Side-chain replacements in a nanobody against an EthD domain-containing protein

The target was an EthD domain-containing protein from Neoarthrinium moseri.

Target sequence: MAATLCVAYPPGSDIDLDYYLEKHIPWSLELWEGDGSDGRKGSIIDWKVYTAAATSGDEDDNNGPSYELLFTCTWASREAMEAAQSAVTPKQHKEAWEDVANYSKKSPVVWIMEQKASS

Starting nanobody, numbered sequentially along the chain: QVQLVETGGGLVQAGGSLRLSCATSGFIFDKRLVGWYRQAPGKERELVASISSGGDTDYADSVKGRFTISRDNAKNTISLEMNSLKPDDTAVYYCNILLWFGATLGNWGQGTQVTVSS

Predicted structure:
Amino acid sequence: MAATLCVAYPPGSDIDLDYYLEKHIPWSLELWEGDGSDGRKGSIIDWKVYTAAATSGDEDDNNGPSYELLFTCTWASREAMEAAQSAVTPKQHKEAWEDVANYSKKSPVVWIMEQKASS
Amino acid sequence: QVQLVETGGGLVQAGGSLRLSCATSGFIFDKRLVGWYRQAPGKERELVASISSGGDTDYADSVKGRFTISRDNAKNTISLEMNSLKPDDTAVYYCNILLWFGATLGNWGQGTQVTVSS
């Protein structure tokens, strides 16, 4: 069953999208896929970045978007996702966390989803 | 069914020590990056220590030098040795696997309460 890592940045994060797309994401994908020596390469199905669309009524907390940016990355299975992310060393994980300050004013919210259906 | 069981908490005076233990059933830590988290009242859960399957460790700055994480893959357990405890260490402590940016499996144990009195 496919599993998706969701990383969302709250309003006011003021994401530097160029840095995020050209530095942070490519580096993260390399960490997760490794060099191919342990079979993790190719287990990512896809990844996506979404930004909030403008809406009328954004002056109200209840009418504003819940997140400024959403990143998703989907692996073929939960086991594949866990293996990829568990191969990241504690030092690399800390470096990834510290890199957030280079593109975002706020910390992301992160959660896991499992795909129950698709077309 | 995956279950996480944290033990070893209690009431201790500042400067004291505790050793927490985490055991699982239905899940094996063997190839996983794992960590200890804590949550104080009114605060978000935070990662305090992590350890890879190969034994590499990392710690939050607030606990570095005072806490030691270890694992026993044969027993499928993770431990946290806490020394020089401070009132600010008061929290419920939890173990889980560590995913990107502190994401977890979503299953949490009941945790173990650590209370440090001044």

All structures and outcomes described here were computed, and none was measured.

The first candidate, p.Lys31Asn in CDR1, outperformed the starting design in silico and became the baseline. The starting nanobody could not be placed reliably on the target, whereas this one could, with Asn31 just brushing target Ser86. So faint a contact did not explain the gain.

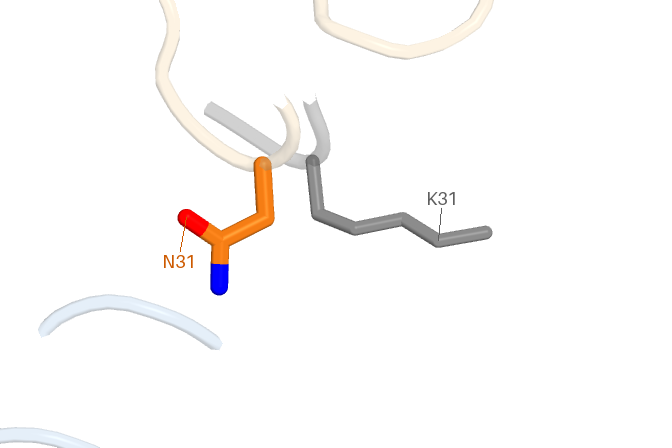
Close-up of p.Lys31Asn, with no target residue near enough to be drawn; close-ups show old side chains in gray, new ones in orange and target residues in blue. These views use one predicted model apiece and draw its polar contacts as dashes; only those that persist from model to model count as bonds in the text.

Combining p.Asp56Val and p.Asp58Glu in CDR2 with p.Phe101Trp in CDR3 weakened predicted binding. Both aspartates had rested on target Pro90, and Phe101 had lain among target Val7, Ala96, Trp97, Val100, Pro108 and Val110. The candidate had no dependable binding mode. Tryptophan may have crowded that hydrophobic pocket, but its effect was not isolated.

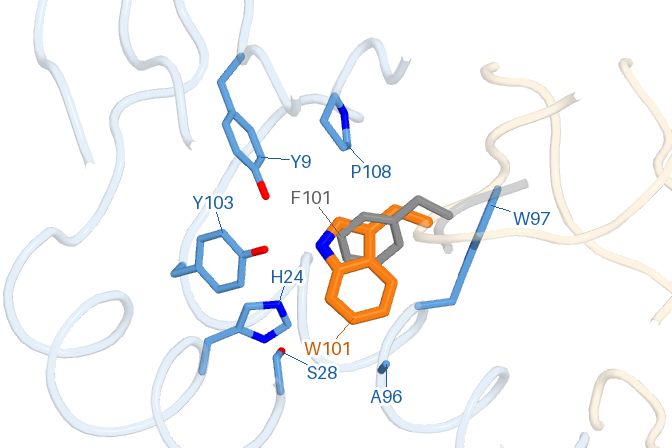
Close-up of p.Phe101Trp with target residues including His24, Ala96, Trp97 and Pro108.

On its own, p.Asp58Trp underperformed the baseline by a wide margin in silico. Asp58 had lain against target Pro90, and with tryptophan the complex could not be modelled reliably. This baseline apparently accommodated the large ring poorly, although the contacts did not show why.

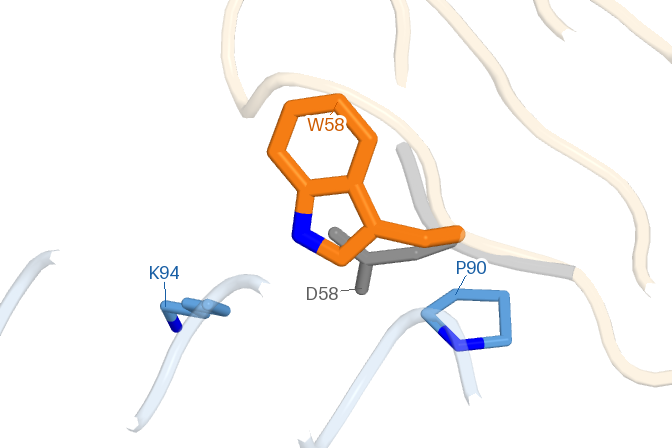
Close-up of p.Asp58Trp with target Pro90 and Lys94.

With p.Leu33Glu in CDR1, predicted binding was much weaker. Leu33 had covered target Pro90 and His93, and the candidate's placement became uncertain. Burying a carboxylate where a hydrocarbon side chain had met these rings was probably costly.

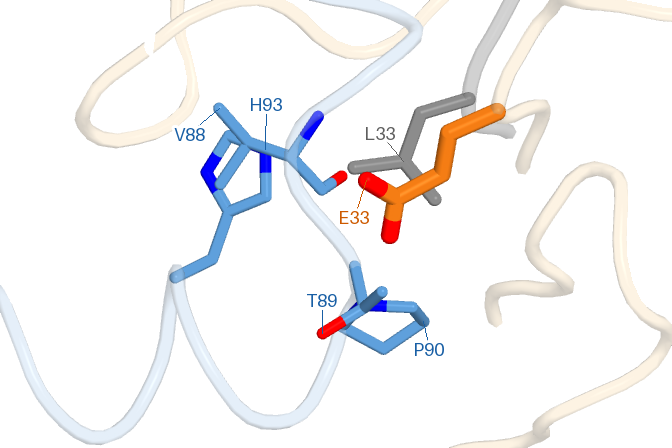
Close-up of p.Leu33Glu with target Val88, Thr89, Pro90 and His93.

The CDR3 replacements p.Trp100Phe, p.Phe101Glu and p.Ala103Leu together greatly weakened predicted binding. Trp100 had nestled among target Leu5, Ser28, Leu31, Trp32, Val88, His93 and Ala96, Phe101 had filled its hydrophobic pocket, and Ala103 had touched target Val110. No credible complex emerged. A smaller ring at 100 and a charge at 101 were both plausible causes.

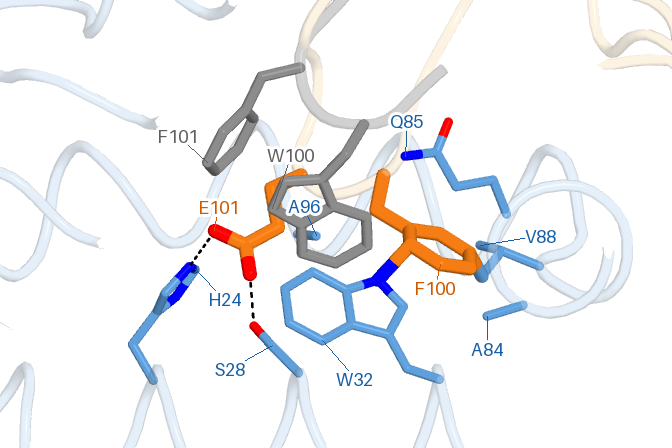
Close-up of p.Trp100Phe and p.Phe101Glu with target residues including His24, Trp32, Val88 and Ala96.

A candidate carrying p.Ile51Trp and p.Gly54Arg in CDR2, along with p.Phe101Leu, outperformed the baseline in silico and replaced it. Positions 51 and 54 had made no consistent contact; now Trp51 grazed target Pro90 and Arg54 hydrogen-bonded to the backbone of target Ser86. Leu101 kept target Ala96, Trp97 and Val100 but reached less of the pocket than phenylalanine had, and binder Arg32 stopped packing against target Glu82. The new hydrogen bond may have helped, though no replacement could be credited individually.

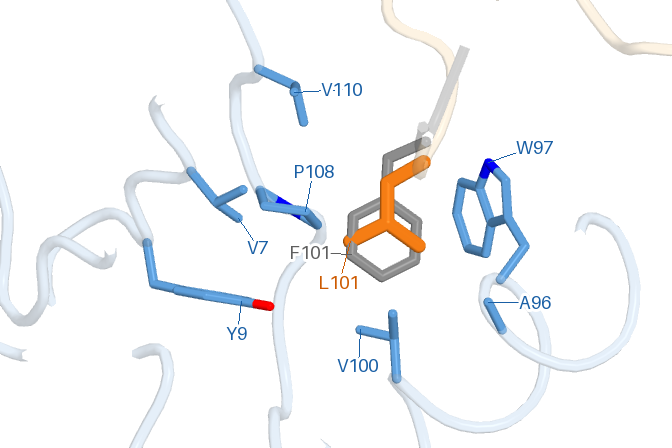
Close-up of p.Phe101Leu with target residues including Val7, Ala96, Trp97 and Val100.

Predicted binding was stronger with p.Ser52Asn in CDR2, which was carried forward. Like serine, asparagine lay against target Pro90, but it also hydrogen-bonded to the backbone of target Ser86 and Val88, suggesting that the longer amide suited this turn from helix into loop. Binder Arg54, Leu99 and Trp100 gained contact with target Ala87, Val110 and His93, respectively. Meanwhile, Leu99 left target Gln85, and Trp100 lost target Leu31 and a backbone hydrogen bond to Gln85.

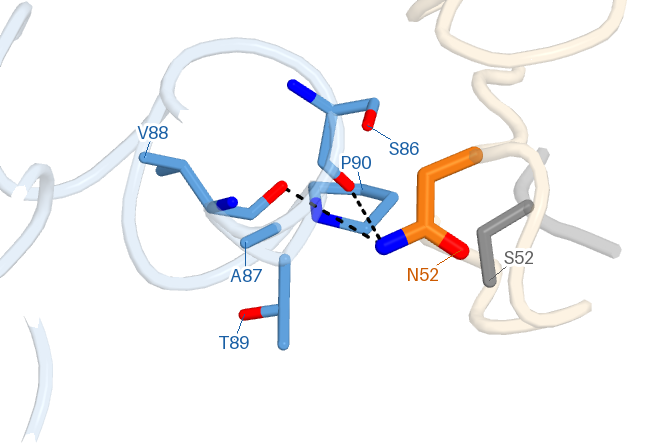
Close-up of p.Ser52Asn with target Ser86, Ala87, Val88, Thr89 and Pro90.

Together, p.Arg32Ser in CDR1, p.Tyr59Phe in CDR2 and p.Leu98Ala in CDR3 underperformed severely in silico. Serine gave up the salt bridge that Arg32 made with target Glu82 in this baseline, while position 59 remained barely in reach of target Lys94. Ala98 kept contact with target His93 and added a backbone hydrogen bond to target Gln85. The nanobody shifted, bringing its Tyr37 and Leu47 onto His93 and drawing its Arg54, Asp56 and Trp100 away from target Ala87, Thr89 and His93, respectively. Losing either the salt bridge or the leucine's bulk could have unseated it.

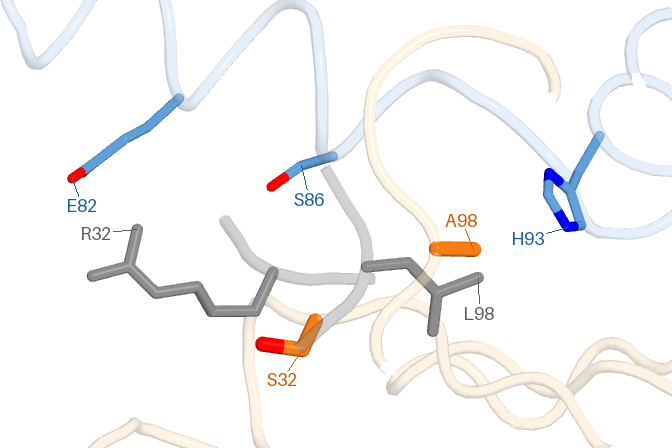
Close-up of p.Arg32Ser and p.Leu98Ala with target Glu82, Ser86 and His93.

Introducing p.Asn31Leu, p.Asp56Tyr and p.Ala103Val made predicted binding far weaker. Asn31 had by then settled against target Glu82, Asp56 against Thr89 and Pro90, and Ala103 against Val110. The candidate could not be positioned with confidence. Lost polarity at 31 or extra bulk at 56 or 103 might have been responsible.

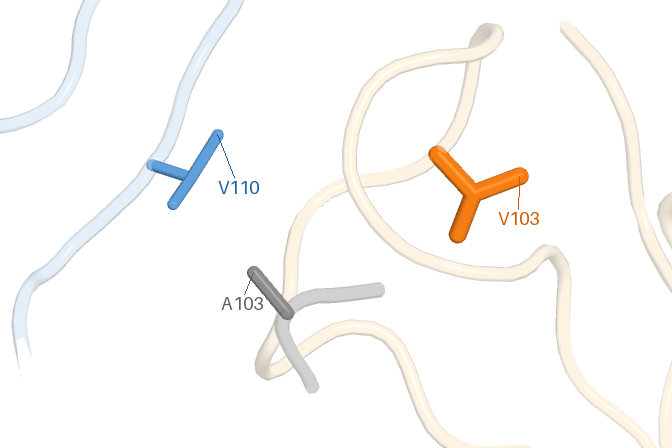
Close-up of p.Ala103Val with target Val110, the candidate laid onto the earlier design's pose.

The combination of p.Leu33Ser, p.Leu99Arg and p.Gly102Ser also fell far below the baseline in silico. Leu33 had covered target Pro90 and His93, CDR3 Leu99 had met target strand residues Val110 and Ile112, and Gly102 had skimmed target His93 and Trp97. No reliable placement remained. Making the leucines polar probably removed useful hydrophobic packing, and there may have been little room for a side chain at 102.

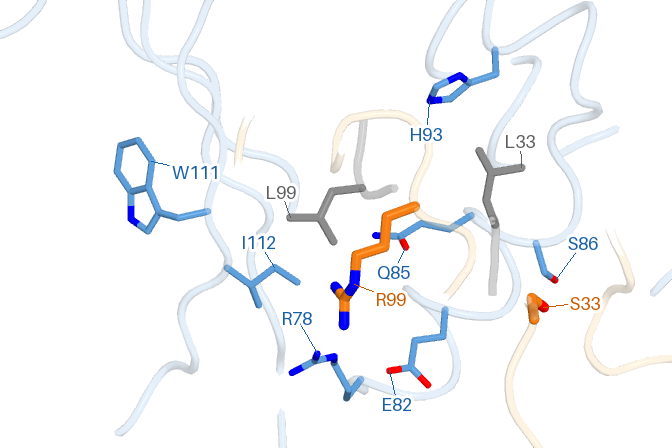
Close-up of p.Leu99Arg and p.Leu33Ser with target residues including Glu82, Gln85, His93 and Ile112.

The next candidate joined p.Asp30Tyr in CDR1, the reversion p.Trp51Ile and p.Asp58Trp; its predicted binding was stronger, and it became the baseline. Position 30 stayed clear of the target, and position 51 still only grazed target Pro90. Trp58 exchanged the aspartate's salt bridge with target Lys94 for packing across Pro90, Lys91 and Lys94, plausibly because an indole can lie along proline and the hydrocarbon stems of lysines. Binder Arg54 and Leu99 lost their packing with target Ala87 and Ile112, respectively. Since p.Asp58Trp alone had done badly earlier, its effect appeared to depend on the surrounding sequence, and the gain could not be assigned to it.

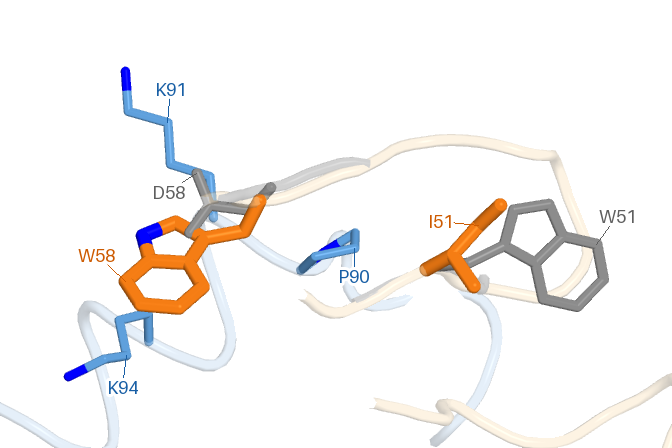
Close-up of p.Asp58Trp and p.Trp51Ile with target Pro90, Lys91 and Lys94.

With p.Asn52Leu, p.Arg54Glu and p.Leu101Tyr, the nanobody underperformed heavily in silico. Leu52 added target Ser86 to the existing Pro90 contact, while Glu54 lost the arginine's light touch on target Ala87. Tyr101 extended to target Val7 and hydrogen-bonded to target His24, but lacked the backbone hydrogen bond that Leu101 had made to target His93. Reaching further into the pocket did not offset whatever the combination cost.

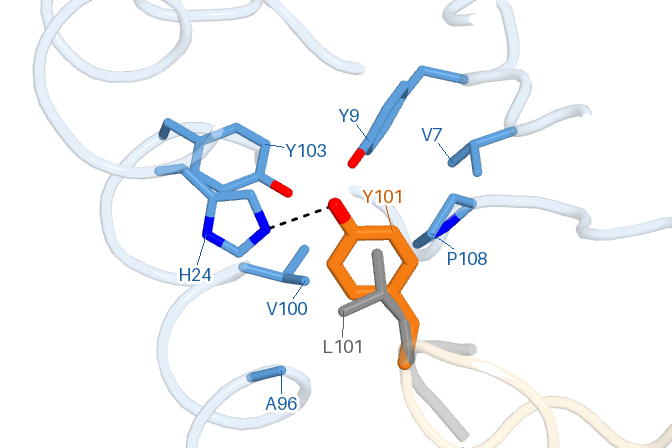
Close-up of p.Leu101Tyr with target residues including Val7, His24, Ala96 and Pro108.

Predicted binding was likewise much weaker for p.Ser53Leu and p.Thr57Val in CDR2 combined with p.Leu101Phe. Leu53 lost the serine's marginal contact with target Ser86, and position 57 stayed at the edge of target Pro90. Phe101 retained the backbone hydrogen bond to target His93 and added target Val7, His24 and Trp97, while binder Arg54 gained packing and a hydrogen bond at target Ala87. These mostly richer contacts did not account for the decline.

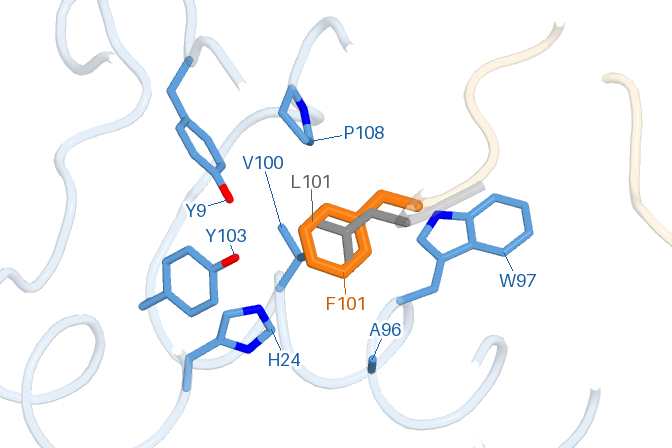
Close-up of p.Leu101Phe with target residues including His24, Ala96, Trp97 and Val100.

A large drop in predicted binding followed p.Ser50Asp, p.Asp56Gly and p.Leu99Val. In CDR2, Ser50 had grazed target Pro90 and Asp56 had rested on it, while Leu99 had met target Val110 and hydrogen-bonded through its backbone to target His93. The candidate's orientation was unresolved. A new charge near the proline, a more flexible CDR2 or a shorter side chain at 99 could each have contributed.

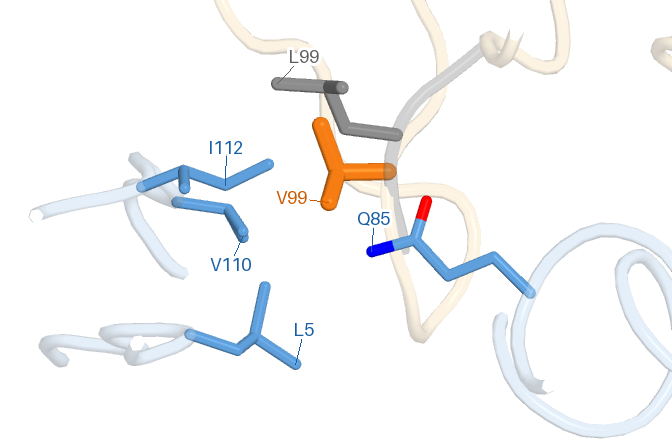
Close-up of p.Leu99Val with target Leu5, Gln85, Val110 and Ile112.

The set p.Asn52Leu, p.Trp58Asp and p.Leu101Glu underperformed markedly in silico. Asn52 and Trp58 had both met target Pro90, Trp58 had also covered target Lys91 and Lys94, and Leu101 had sat against target Ala96, Val100 and Pro108. No trustworthy complex was obtained. As before, glutamate seemed ill suited to the hydrophobic pocket, but it had not been tried alone.

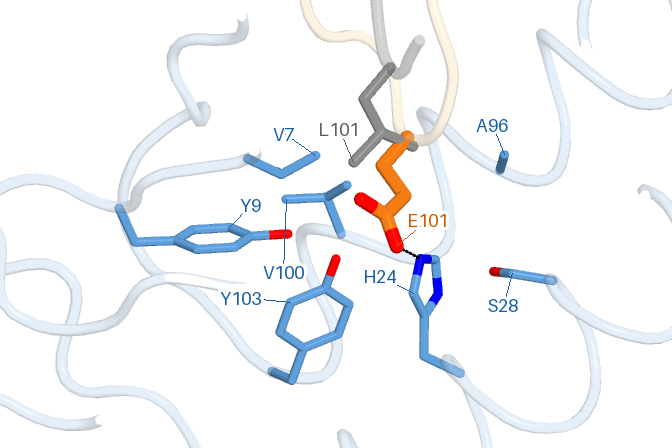
Close-up of p.Leu101Glu with target residues including Val7, His24, Ala96 and Val100.

By itself, p.Asn52Leu made predicted binding far weaker. Leucine added target Ser86 and Thr89 to the Pro90 contact, and binder Arg32 packed against target Glu82, but Leu98 lost its packing and Leu101 its backbone hydrogen bond at target His93. Asn52 showed no hydrogen bonds of its own in this baseline, so the likelier explanation was that the nonpolar branch disturbed how CDR3 sat. This replacement might also have been enough to sink the two earlier candidates that contained it.

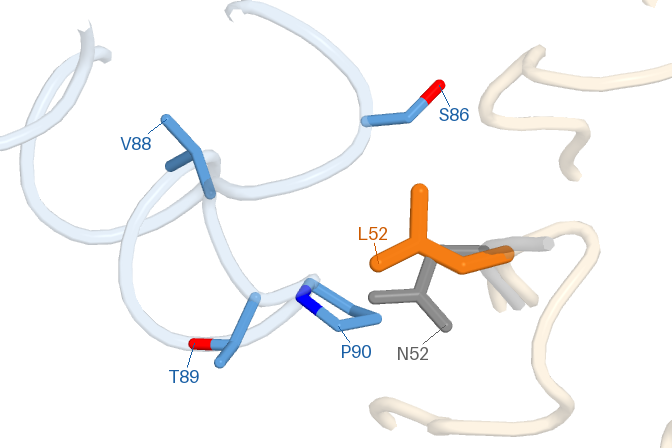
Close-up of p.Asn52Leu with target Ser86, Val88, Thr89 and Pro90.

The best design overall carried p.Asp30Tyr, p.Lys31Asn, p.Ser52Asn, p.Gly54Arg, p.Asp58Trp and p.Phe101Leu. It far outperformed the starting nanobody in silico and had a confidently modelled interface, although its Arg32 lay near the like charge of target Arg78.

Final sequence: QVQLVETGGGLVQAGGSLRLSCATSGFIFYNRLVGWYRQAPGKERELVASINSRGDTWYADSVKGRFTISRDNAKNTISLEMNSLKPDDTAVYYCNILLWLGATLGNWGQGTQVTVSS

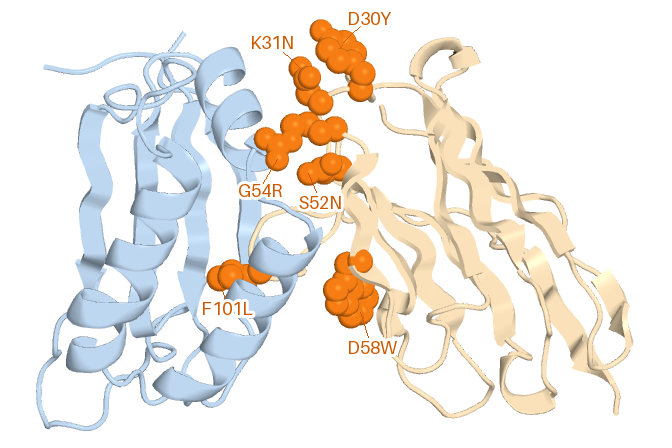
The whole final complex, with the target in pale blue, the binder in pale orange and side chains that differ from the start as orange spheres.

Overall, the predictions favored a hydrophobic CDR3 seated against the target's His93 helix and neighboring strands. Binder Trp100 supplied a large ring for target Leu5, Trp32, Val88, His93 and Ala96, and Leu101 a medium-sized aliphatic group for target Ala96, Val100 and Pro108. Leu99 and the small Ala103 covered target Val110, Leu98 met His93, and the backbone at 99, 101 and 102 hydrogen-bonded to His93. Framework Leu47 lay against target Trp97. Around target Pro90, the favored binder residues were nonpolar Leu33, polar Asn52 and Asp56 and, in a suitable background, aromatic Trp58, which extended over target Lys91 and Lys94.

The predictions most clearly disfavored glutamate at binder position 33 and leucine at 52, and preferred asparagine to lysine at 31. On the less direct evidence of combined replacements, they also argued against charge at 99 or 101, smaller side chains at 98 to 100, and added bulk at 102 or 103. Extra contacts alone did not ensure stronger predicted binding, particularly when those with target His93 were lost.